# Tuning a Nanobody Against a RelE/ParE Family Toxin

The target is a type II toxin-antitoxin system RelE/ParE family toxin from Nitrososphaerota.

Target sequence: MNEVKGGLKFMRFFGSLQKSDRFYKEIDSIPETVRDNPQIGDRIQYERIPKCYIAVYGIPNLFRVELSRGWRLVYSLTGKQDQKTIYILEIFDHKDYERRFRY

Starting nanobody, numbered sequentially: QVQLQESGGGLVQAGGSLRLSCAASGTTDNFKVMGWYRQAPGKERELVASIIGLNWTDYADSVKGRFTISRDNAKNTVYLQMNSLKPEDTAVYYCAVAPKYEDILEGTNVYWGQGTQVTVSS

Predicted starting complex, target first:
């Protein structure tokens, strides 16, 4: 069974959301969504991965998923085909994502 | 203000199971992050499991696969299902709630229960 883990930055964000925010339920459902379909996101080409991710996290890959309200979530996959770990790293609004990824 | 009432501890044989409960009362905003800590004799208190929402859980490596944290938002109650218990799991277990995720991780700005003893005999 695949495993979903939240990185510190992501978990800080989610822990700060109000339960009444419609975005809260979308975020709370992410583990169920990606556990069964780990490759749902668009793969970011290695040369486009911000170097801080490689240096700090040591990740082999990066994927991006669009959420409601133009937000984006980035995650990495590791492990075996039937026992992958999906590591949810960060979540951004549209402006912050463009700043990080220079779109 | 937050009040925490723990229950479910006790004595159990190795390989057995226990379910801890912690009922929290107070403002719901103070219950965004819930978790369980434990402290064995002569050791520091350590985080065992944490939960945000219903589906974002995390566990100490030593309990992963054996323990399950869950919560009932309607009752402001957090649970710890402990299966395949080992003598090394013997400790006082503390319910913890905090307004922010990092508070649970660091054990700062946390509301603590009084603790419930879990003893696992070989």
């Amino acid at each position: 069974m695949n495993e979903v883990k939240g990185g510190l930055k992501f978990m800080r964000f989610f822990g700060s959301l109000q339960k009444s925010d419609r975005f809260y339920k979308e975020i709370d459902s992410i583990p169920e969504t990606v556990r069964d379909n780990p490759q749902i996101g668009d793969r970011i080409q290695y040369e486009r991965i911000p170097k801080c991710y490689i240096a700090v996290y040591g990740i082999p890959n990066l994927f991006r998923v669009e959420l409601s309200r133009g937000w984006r979530l980035v995650y990495s996959l590791t492990g075996k085909q039937d026992q992958k770990t999906i590591y949810i790293l960060e979540i951004f609004d549209h402006k912050d994502y463009e700043r990080r990824f220079r779109y | 203000q937050v009040q925490l009432q723990e229950s479910g501890g006790g004595l159990v044989q190795a390989g057995g199971s226990l379910r801890l409960s912690c009922a929290a009362s107070g403002t719901t905003d103070n219950f965004k992050v819930m978790g369980w800590y434990r402290q064995a004799p002569g050791k520091e208190r350590e985080l065992v499991a944490s939960i945000i929402g219903l589906n974002w859980t995390d566990y100490a490596d030593s309990v992963k696969g054996r323990f399950t944290i869950s919560r009932d938002n309607a009752k402001n109650t957090v649970y710890l299902q402990m299966n395949s218990l080992k003598p090394e799991d013997t400790a006082v277990y503390y319910c913890a709630v905090a307004p922010k995720y990092e508070d649970i991780l660091e054990g700062t700005n946390v509301y603590w229960g009084q603790g419930t003893q879990v003893t696992v005999s070989s």

Binding has not been measured, and every structure and outcome here is a computational prediction.

## Trial 1: T28E+G53H

The binder's Thr28, in CDR1, grazes target Lys19, while Gly53, in CDR2, hydrogen-bonds through its backbone to target Tyr24. What does T28E+G53H do?

Computed binding goes down sharply, and no reliable pose emerges. Histidine may crowd a spot that suits glycine, although the added glutamate could also be responsible.

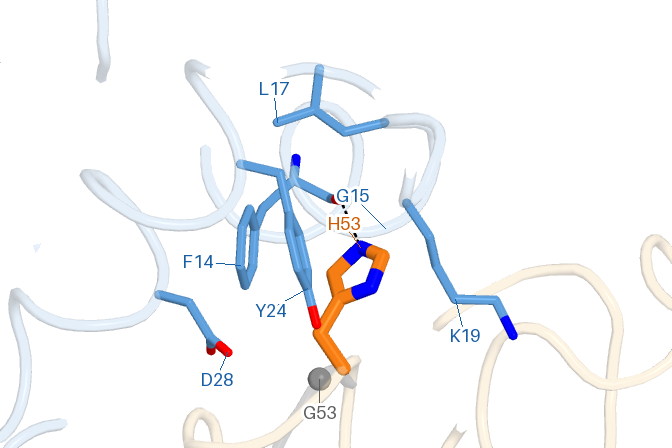
G53H near target Tyr24 and Asp28, with the old side chain gray, the new one orange and target residues blue. Here and below, any dashes link polar atoms that lie close in one sampled model; the discussion ignores those that don't recur across predictions.

## Trial 2: I52P+L54D

In CDR2, Ile52 rests against the target helix at Met11, Phe14 and Gly15, and the Leu54 backbone hydrogen-bonds to target Asp28. How does I52P+L54D fare?

It badly underperforms in silico and cannot be placed with confidence. Proline may distort the loop, and aspartate probably repels Asp28.

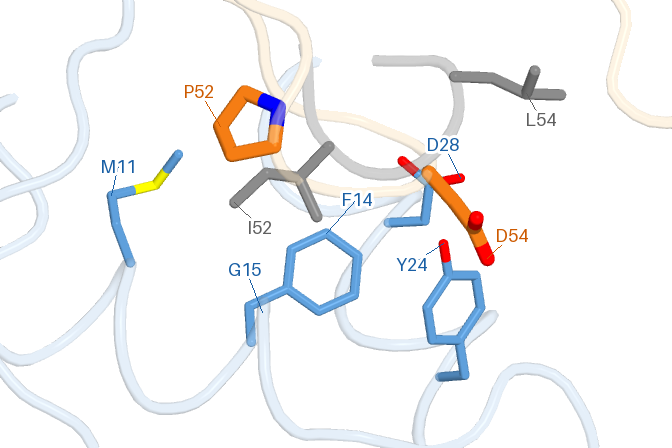
I52P+L54D overlaid on the incumbent's pose, near target Met11, Phe14 and Asp28.

## Trial 3: P99V+Y101K

In CDR3, Pro99 brushes target Gly15, and Tyr101 lies against target Leu8 and Met11. What follows from P99V+Y101K?

The modelled interface deteriorates severely, leaving the binder's position uncertain. Charged lysine is plausibly a poor replacement for a ring on this nonpolar patch, though valine's share is unknown.

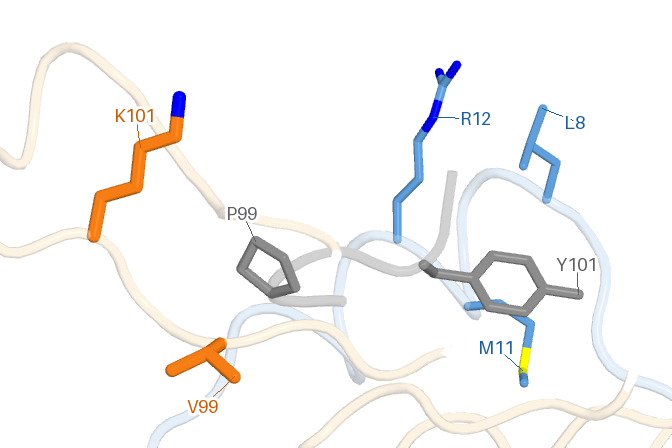
P99V+Y101K overlaid on the incumbent's pose, near target Leu8, Met11 and Arg12.

## Trial 4: I52N+Y101K

Binder residues Ile52 and Tyr101 both touch target Met11. What if I52N+Y101K makes both more polar?

The pair is expected to reduce affinity greatly, and it yields no convincing complex. Lost hydrophobic cover is a likely cause. Both lysine variants fare poorly, but neither isolates that substitution.

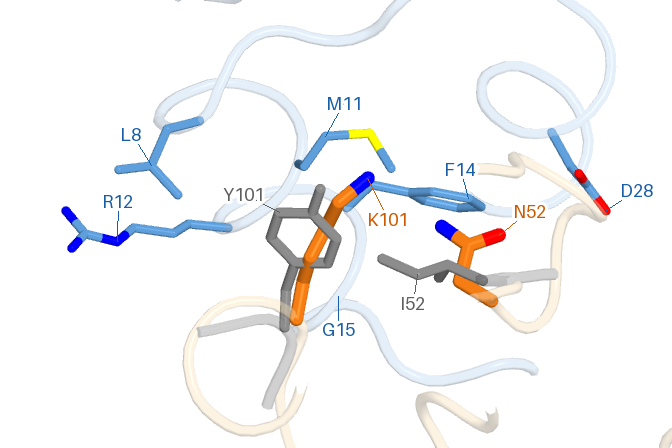
I52N+Y101K overlaid on the incumbent's pose, near target Leu8, Met11 and Phe14.

## Trial 5: K32H+E102Q

The binder's Lys32, in CDR1, skims target Gly15 through Gln18, and Glu102, in CDR3, forms a salt bridge with target Arg12. Which way does K32H+E102Q move the prediction?

Computed binding falls steeply, with no settled pose. Neutral glutamine cannot form the salt bridge, which may explain the fall, but the shorter histidine could contribute.

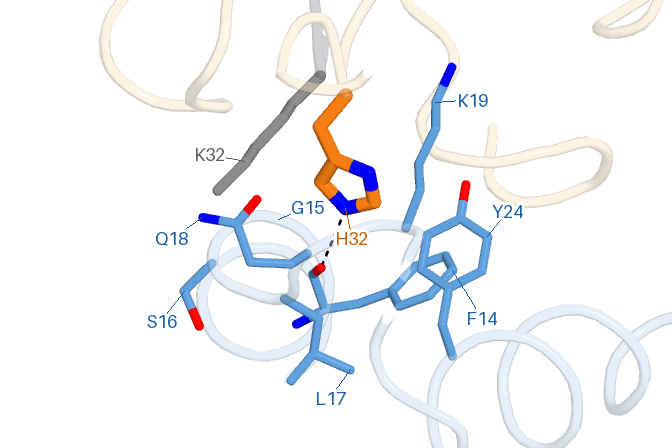
K32H beside target Gly15, Leu17 and Gln18.

## Trial 6: K32R+E102D

Take the same binder residues, Lys32 near target Gln18 and Glu102 paired with target Arg12. What happens when K32R+E102D alters their shapes but keeps their charges?

The modelled interface improves, and this design becomes the incumbent. Arg32 contacts target Gly15 and Gln18, hydrogen-bonding to Gln18 and the Leu17 backbone, while Asp102 preserves the salt bridge. Arginine's broad, donor-rich tip may suit this loop, though either substitution could supply the gain.

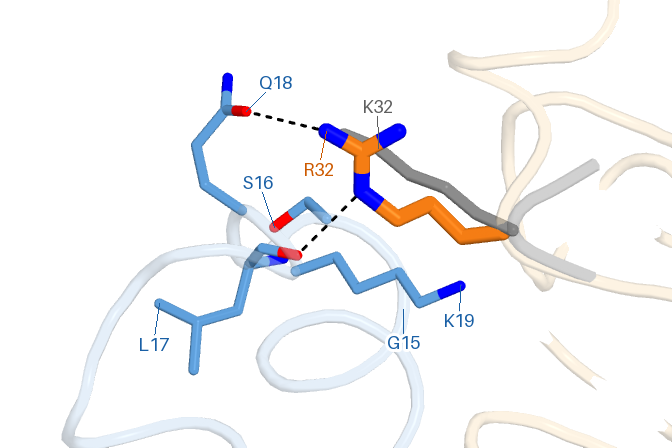
K32R beside target Gly15, Leu17 and Gln18.

## Trial 7: L54I+N55D

The binder's Leu54 and Asn55 both hydrogen-bond to target Asp28, and Asn55 also touches target Pro31 and Glu32. How does L54I+N55D compare?

It falls far below the incumbent in silico and lacks a dependable pose. Aspartate probably suffers from losing an amide donor and bringing negative charge beside Asp28 and Glu32. Isoleucine's branching might also strain the loop.

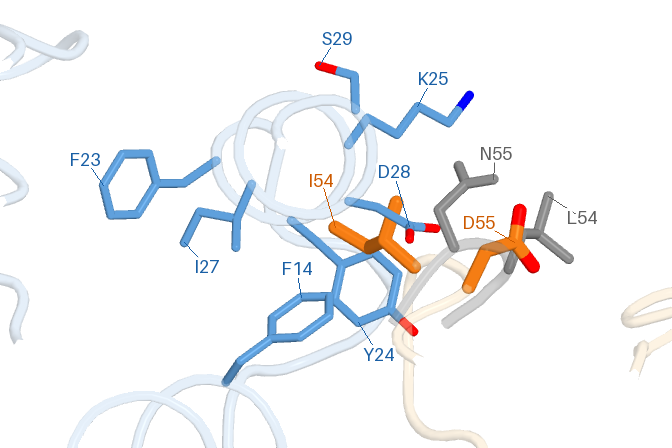
L54I+N55D overlaid on the incumbent's pose, near target Tyr24 and Asp28.

## Trial 8: R32N+I52Y

Binder Arg32 hydrogen-bonds to target Leu17 and Gln18, while binder Ile52 covers target Met11, Phe14 and Gly15. What comes of R32N+I52Y?

A large reduction in affinity is expected, and the model finds no clear placement. Tyrosine may be too bulky against the helix, and asparagine too short to reach the loop.

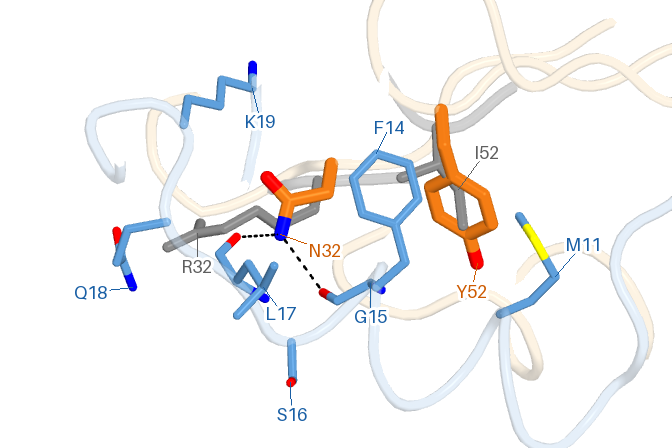
R32N+I52Y with target Met11, Phe14, Leu17 and Gln18.

## Trial 9: R32K+E106R

The binder's Arg32 engages target Leu17 and Gln18, whereas Glu106, in CDR3, has no consistent partner. Where does R32K+E106R leave the design?

Computed binding is essentially unchanged, so the incumbent stays. Lys32 returns to glancing contact, and Arg106 finds no lasting partner. Arg32's hydrogen bonds may therefore matter less than they appear to, unless the two substitutions offset each other.

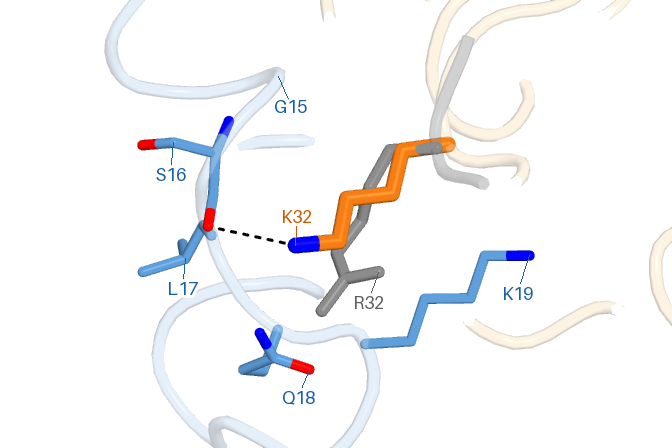
R32K beside target Gly15, Leu17 and Gln18.

## Trial 10: I52V+G53Q

Binder Ile52 sits against target Met11 and Phe14, and its neighbour Gly53 bonds to target Tyr24. What if I52V+G53Q shrinks one and enlarges the other?

The modelled interface deteriorates greatly, with no trustworthy pose. Both replacements of Gly53 now accompany large losses, suggesting tight space or a backbone shape that needs glycine, although neither comes alone.

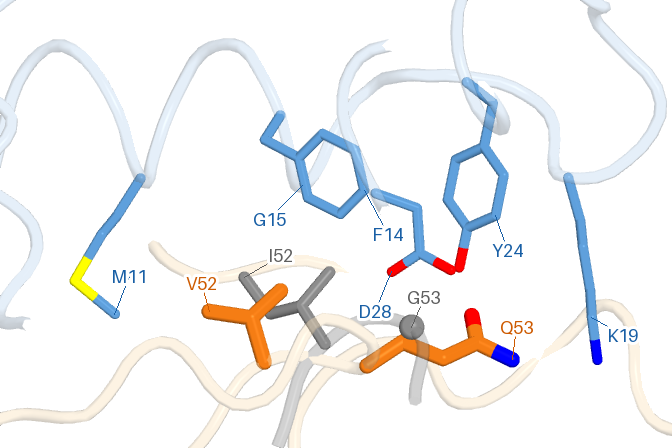
I52V+G53Q with target Met11, Phe14 and Tyr24.

## Trial 11: I52M+E106Y

Binder Ile52 meets target Met11, Phe14 and Gly15, while binder Glu106 makes no stable contact. How does I52M+E106Y perform?

It outperforms the incumbent in silico and replaces it. Met52 keeps the same partners, and Tyr106 lightly touches target Arg12. Elsewhere, the binder's Phe31 gains a backbone hydrogen bond to target Lys19, and its Arg32 stops resting on Gly15. Flexible methionine may fit the helix more comfortably, but its effect cannot be separated from tyrosine's.

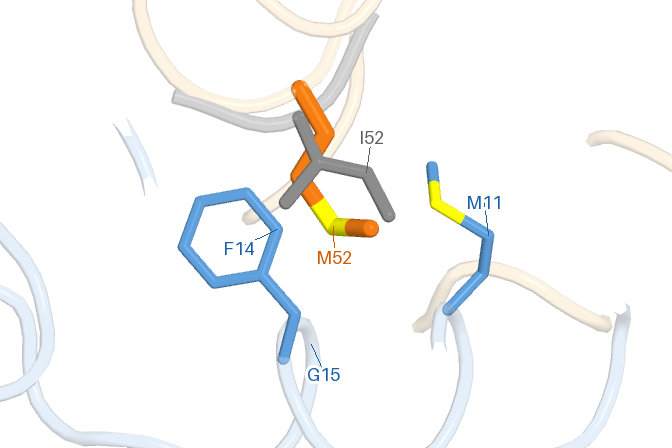
I52M against target Met11, Phe14 and Gly15.

## Trial 12: R32A+W56V

Binder Arg32 now bonds to target Leu17 and leans on Lys19. Trp56, in CDR2, nestles among target Val4, Gly6, Phe10, Met11, Phe14, Asp28, Ile30, Pro31 and Ile88, hydrogen-bonding to the Ile27 backbone. What does R32A+W56V bring?

Computed binding drops heavily, and the pose becomes uncertain. Valine probably leaves this largely hydrophobic pocket underfilled, and neither new side chain can donate a hydrogen bond.

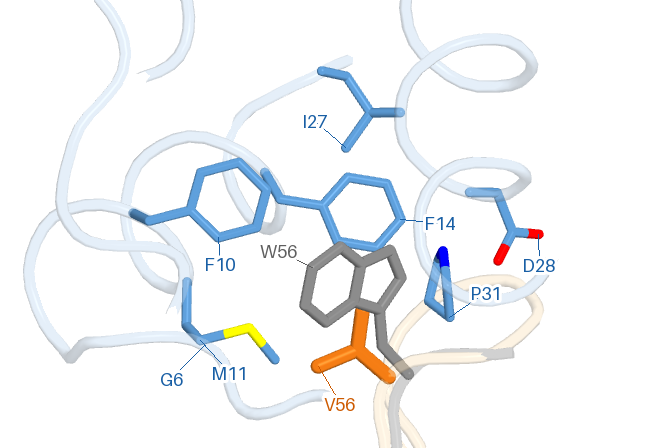
W56V overlaid on the incumbent's pose, near target Phe10, Phe14 and Ile27.

## Trial 13: R32F+L54P

Binder Arg32 bonds to the target's Leu17 backbone, and binder Leu54 uses its own backbone to reach target Asp28. What is the effect of R32F+L54P?

The variant underperforms by a wide margin in silico, without a credible pose. Proline has no backbone NH and phenylalanine no side-chain donor, so both links may be lost.

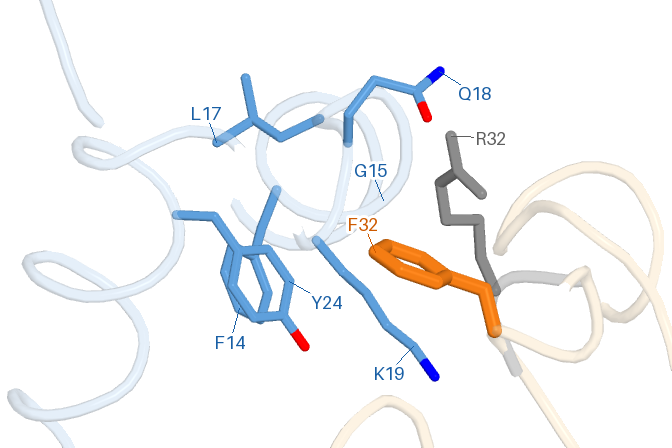
R32F near target Leu17, Lys19 and Tyr24.

## Trial 14: R32I+N55L

The binder's Arg32 and Asn55 side chains hydrogen-bond to the target backbone at Leu17 and Asp28, respectively. What if R32I+N55L makes both nonpolar?

This is expected to reduce affinity substantially. Ile32 contacts target Phe14, Gln18, Lys19 and Tyr24, and binder Asp29 and Asn30 replace Phe31 in bonding to Lys19. Leu55 still touches target Pro31 and Glu32 but loses the Asp28 bonds, while binder Trp56 loses its bond to target Ile27. The new CDR1 contacts apparently cannot make up for a loosened CDR2.

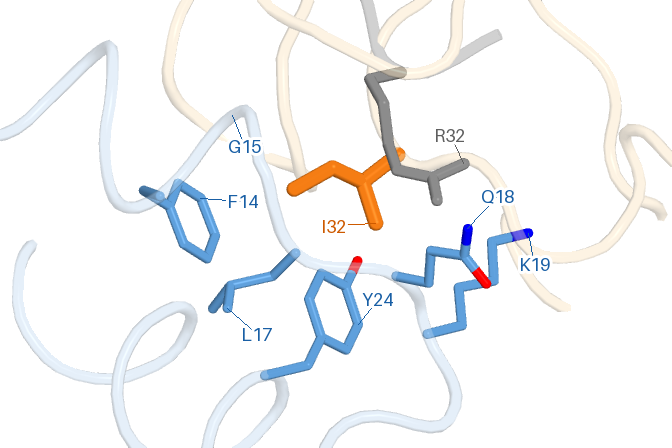
R32I near target Phe14, Gln18, Lys19 and Tyr24.

## Trial 15: N55Y+W56I

Binder Asn55 holds target Asp28, and the adjacent Trp56 fills the pocket around target Phe10 and Phe14. How does the complex respond to N55Y+W56I?

The modelled interface deteriorates markedly. Tyr55 lies against target Glu32 and Arg35, and Ile56 reaches only target Lys5, Met11, Phe14 and Pro31. Hydrogen bonds to target Lys19, Ile27 and Asp28 disappear, as does binder Lys64's salt bridge with target Glu3. New bonds to target Lys5, Arg12 and Phe14 seem insufficient compensation for these losses and the emptier pocket.

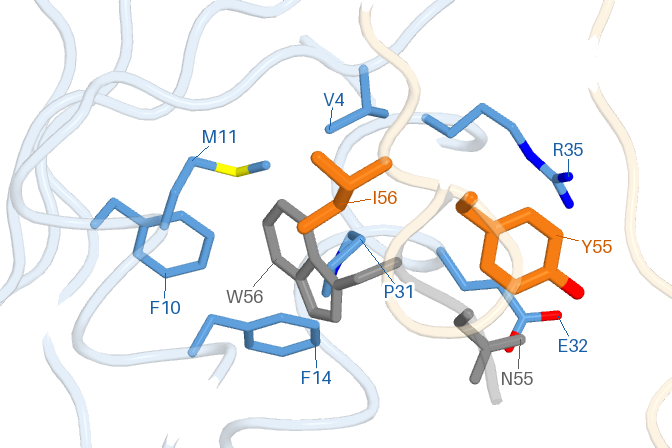
N55Y+W56I with target Phe14, Pro31, Glu32 and Arg35.

## Trial 16: F31I+P99R

Binder Phe31 bonds through its backbone to target Lys19, and binder Pro99 now has no persistent contact. What does F31I+P99R change?

Computed binding goes up, and both substitutions are kept. Ile31 retains the backbone bond, while Arg99 has no regular target partner, so the contacts do not explain the gain.

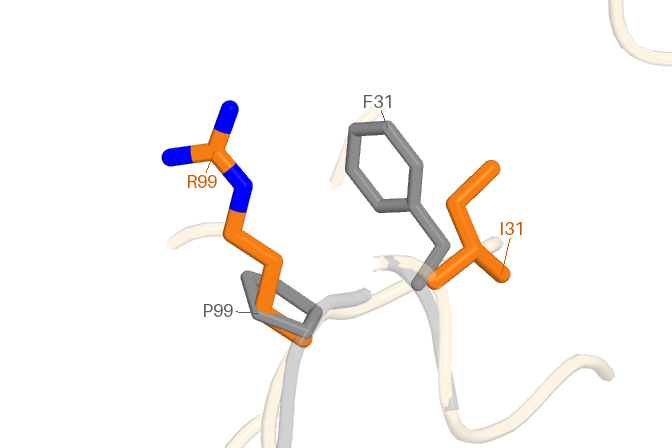
F31I+P99R, with no target residue near enough to draw.

## What the predictions favor

The best design comes from trial 16 and far outperforms the start in silico, carrying F31I+K32R+I52M+P99R+E102D+E106Y.

Final sequence: QVQLQESGGGLVQAGGSLRLSCAASGTTDNIRVMGWYRQAPGKERELVASIMGLNWTDYADSVKGRFTISRDNAKNTVYLQMNSLKPEDTAVYYCAVARKYDDILYGTNVYWGQGTQVTVSS

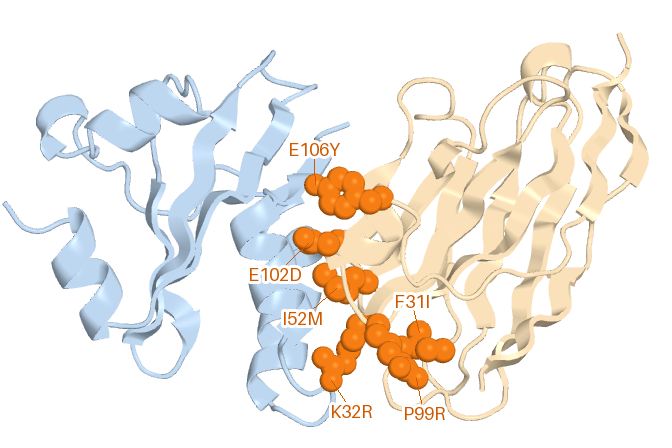
The final complex, with the target pale blue, the binder pale orange and substituted side chains as orange spheres.

Because the substitutions come in pairs, preferences at single positions remain inferences. The predictions favor a binder anchored by CDR2: tryptophan at 56 to fill the hydrophobic pocket, asparagine at 55 and an available backbone NH at 54 for target Asp28, glycine at 53, and methionine or isoleucine at 52 against the helix.

Around that core, they favor tyrosine at binder position 101 over target Leu8 and Met11, and an acidic residue at 102 facing target Arg12. Arginine or lysine serves at binder position 32, and position 31 reaches target Lys19 through its backbone. They argue against proline in this stretch of CDR2, negative charge near target Asp28, polar replacements on the nonpolar patch, and shrinking the binder's Trp56.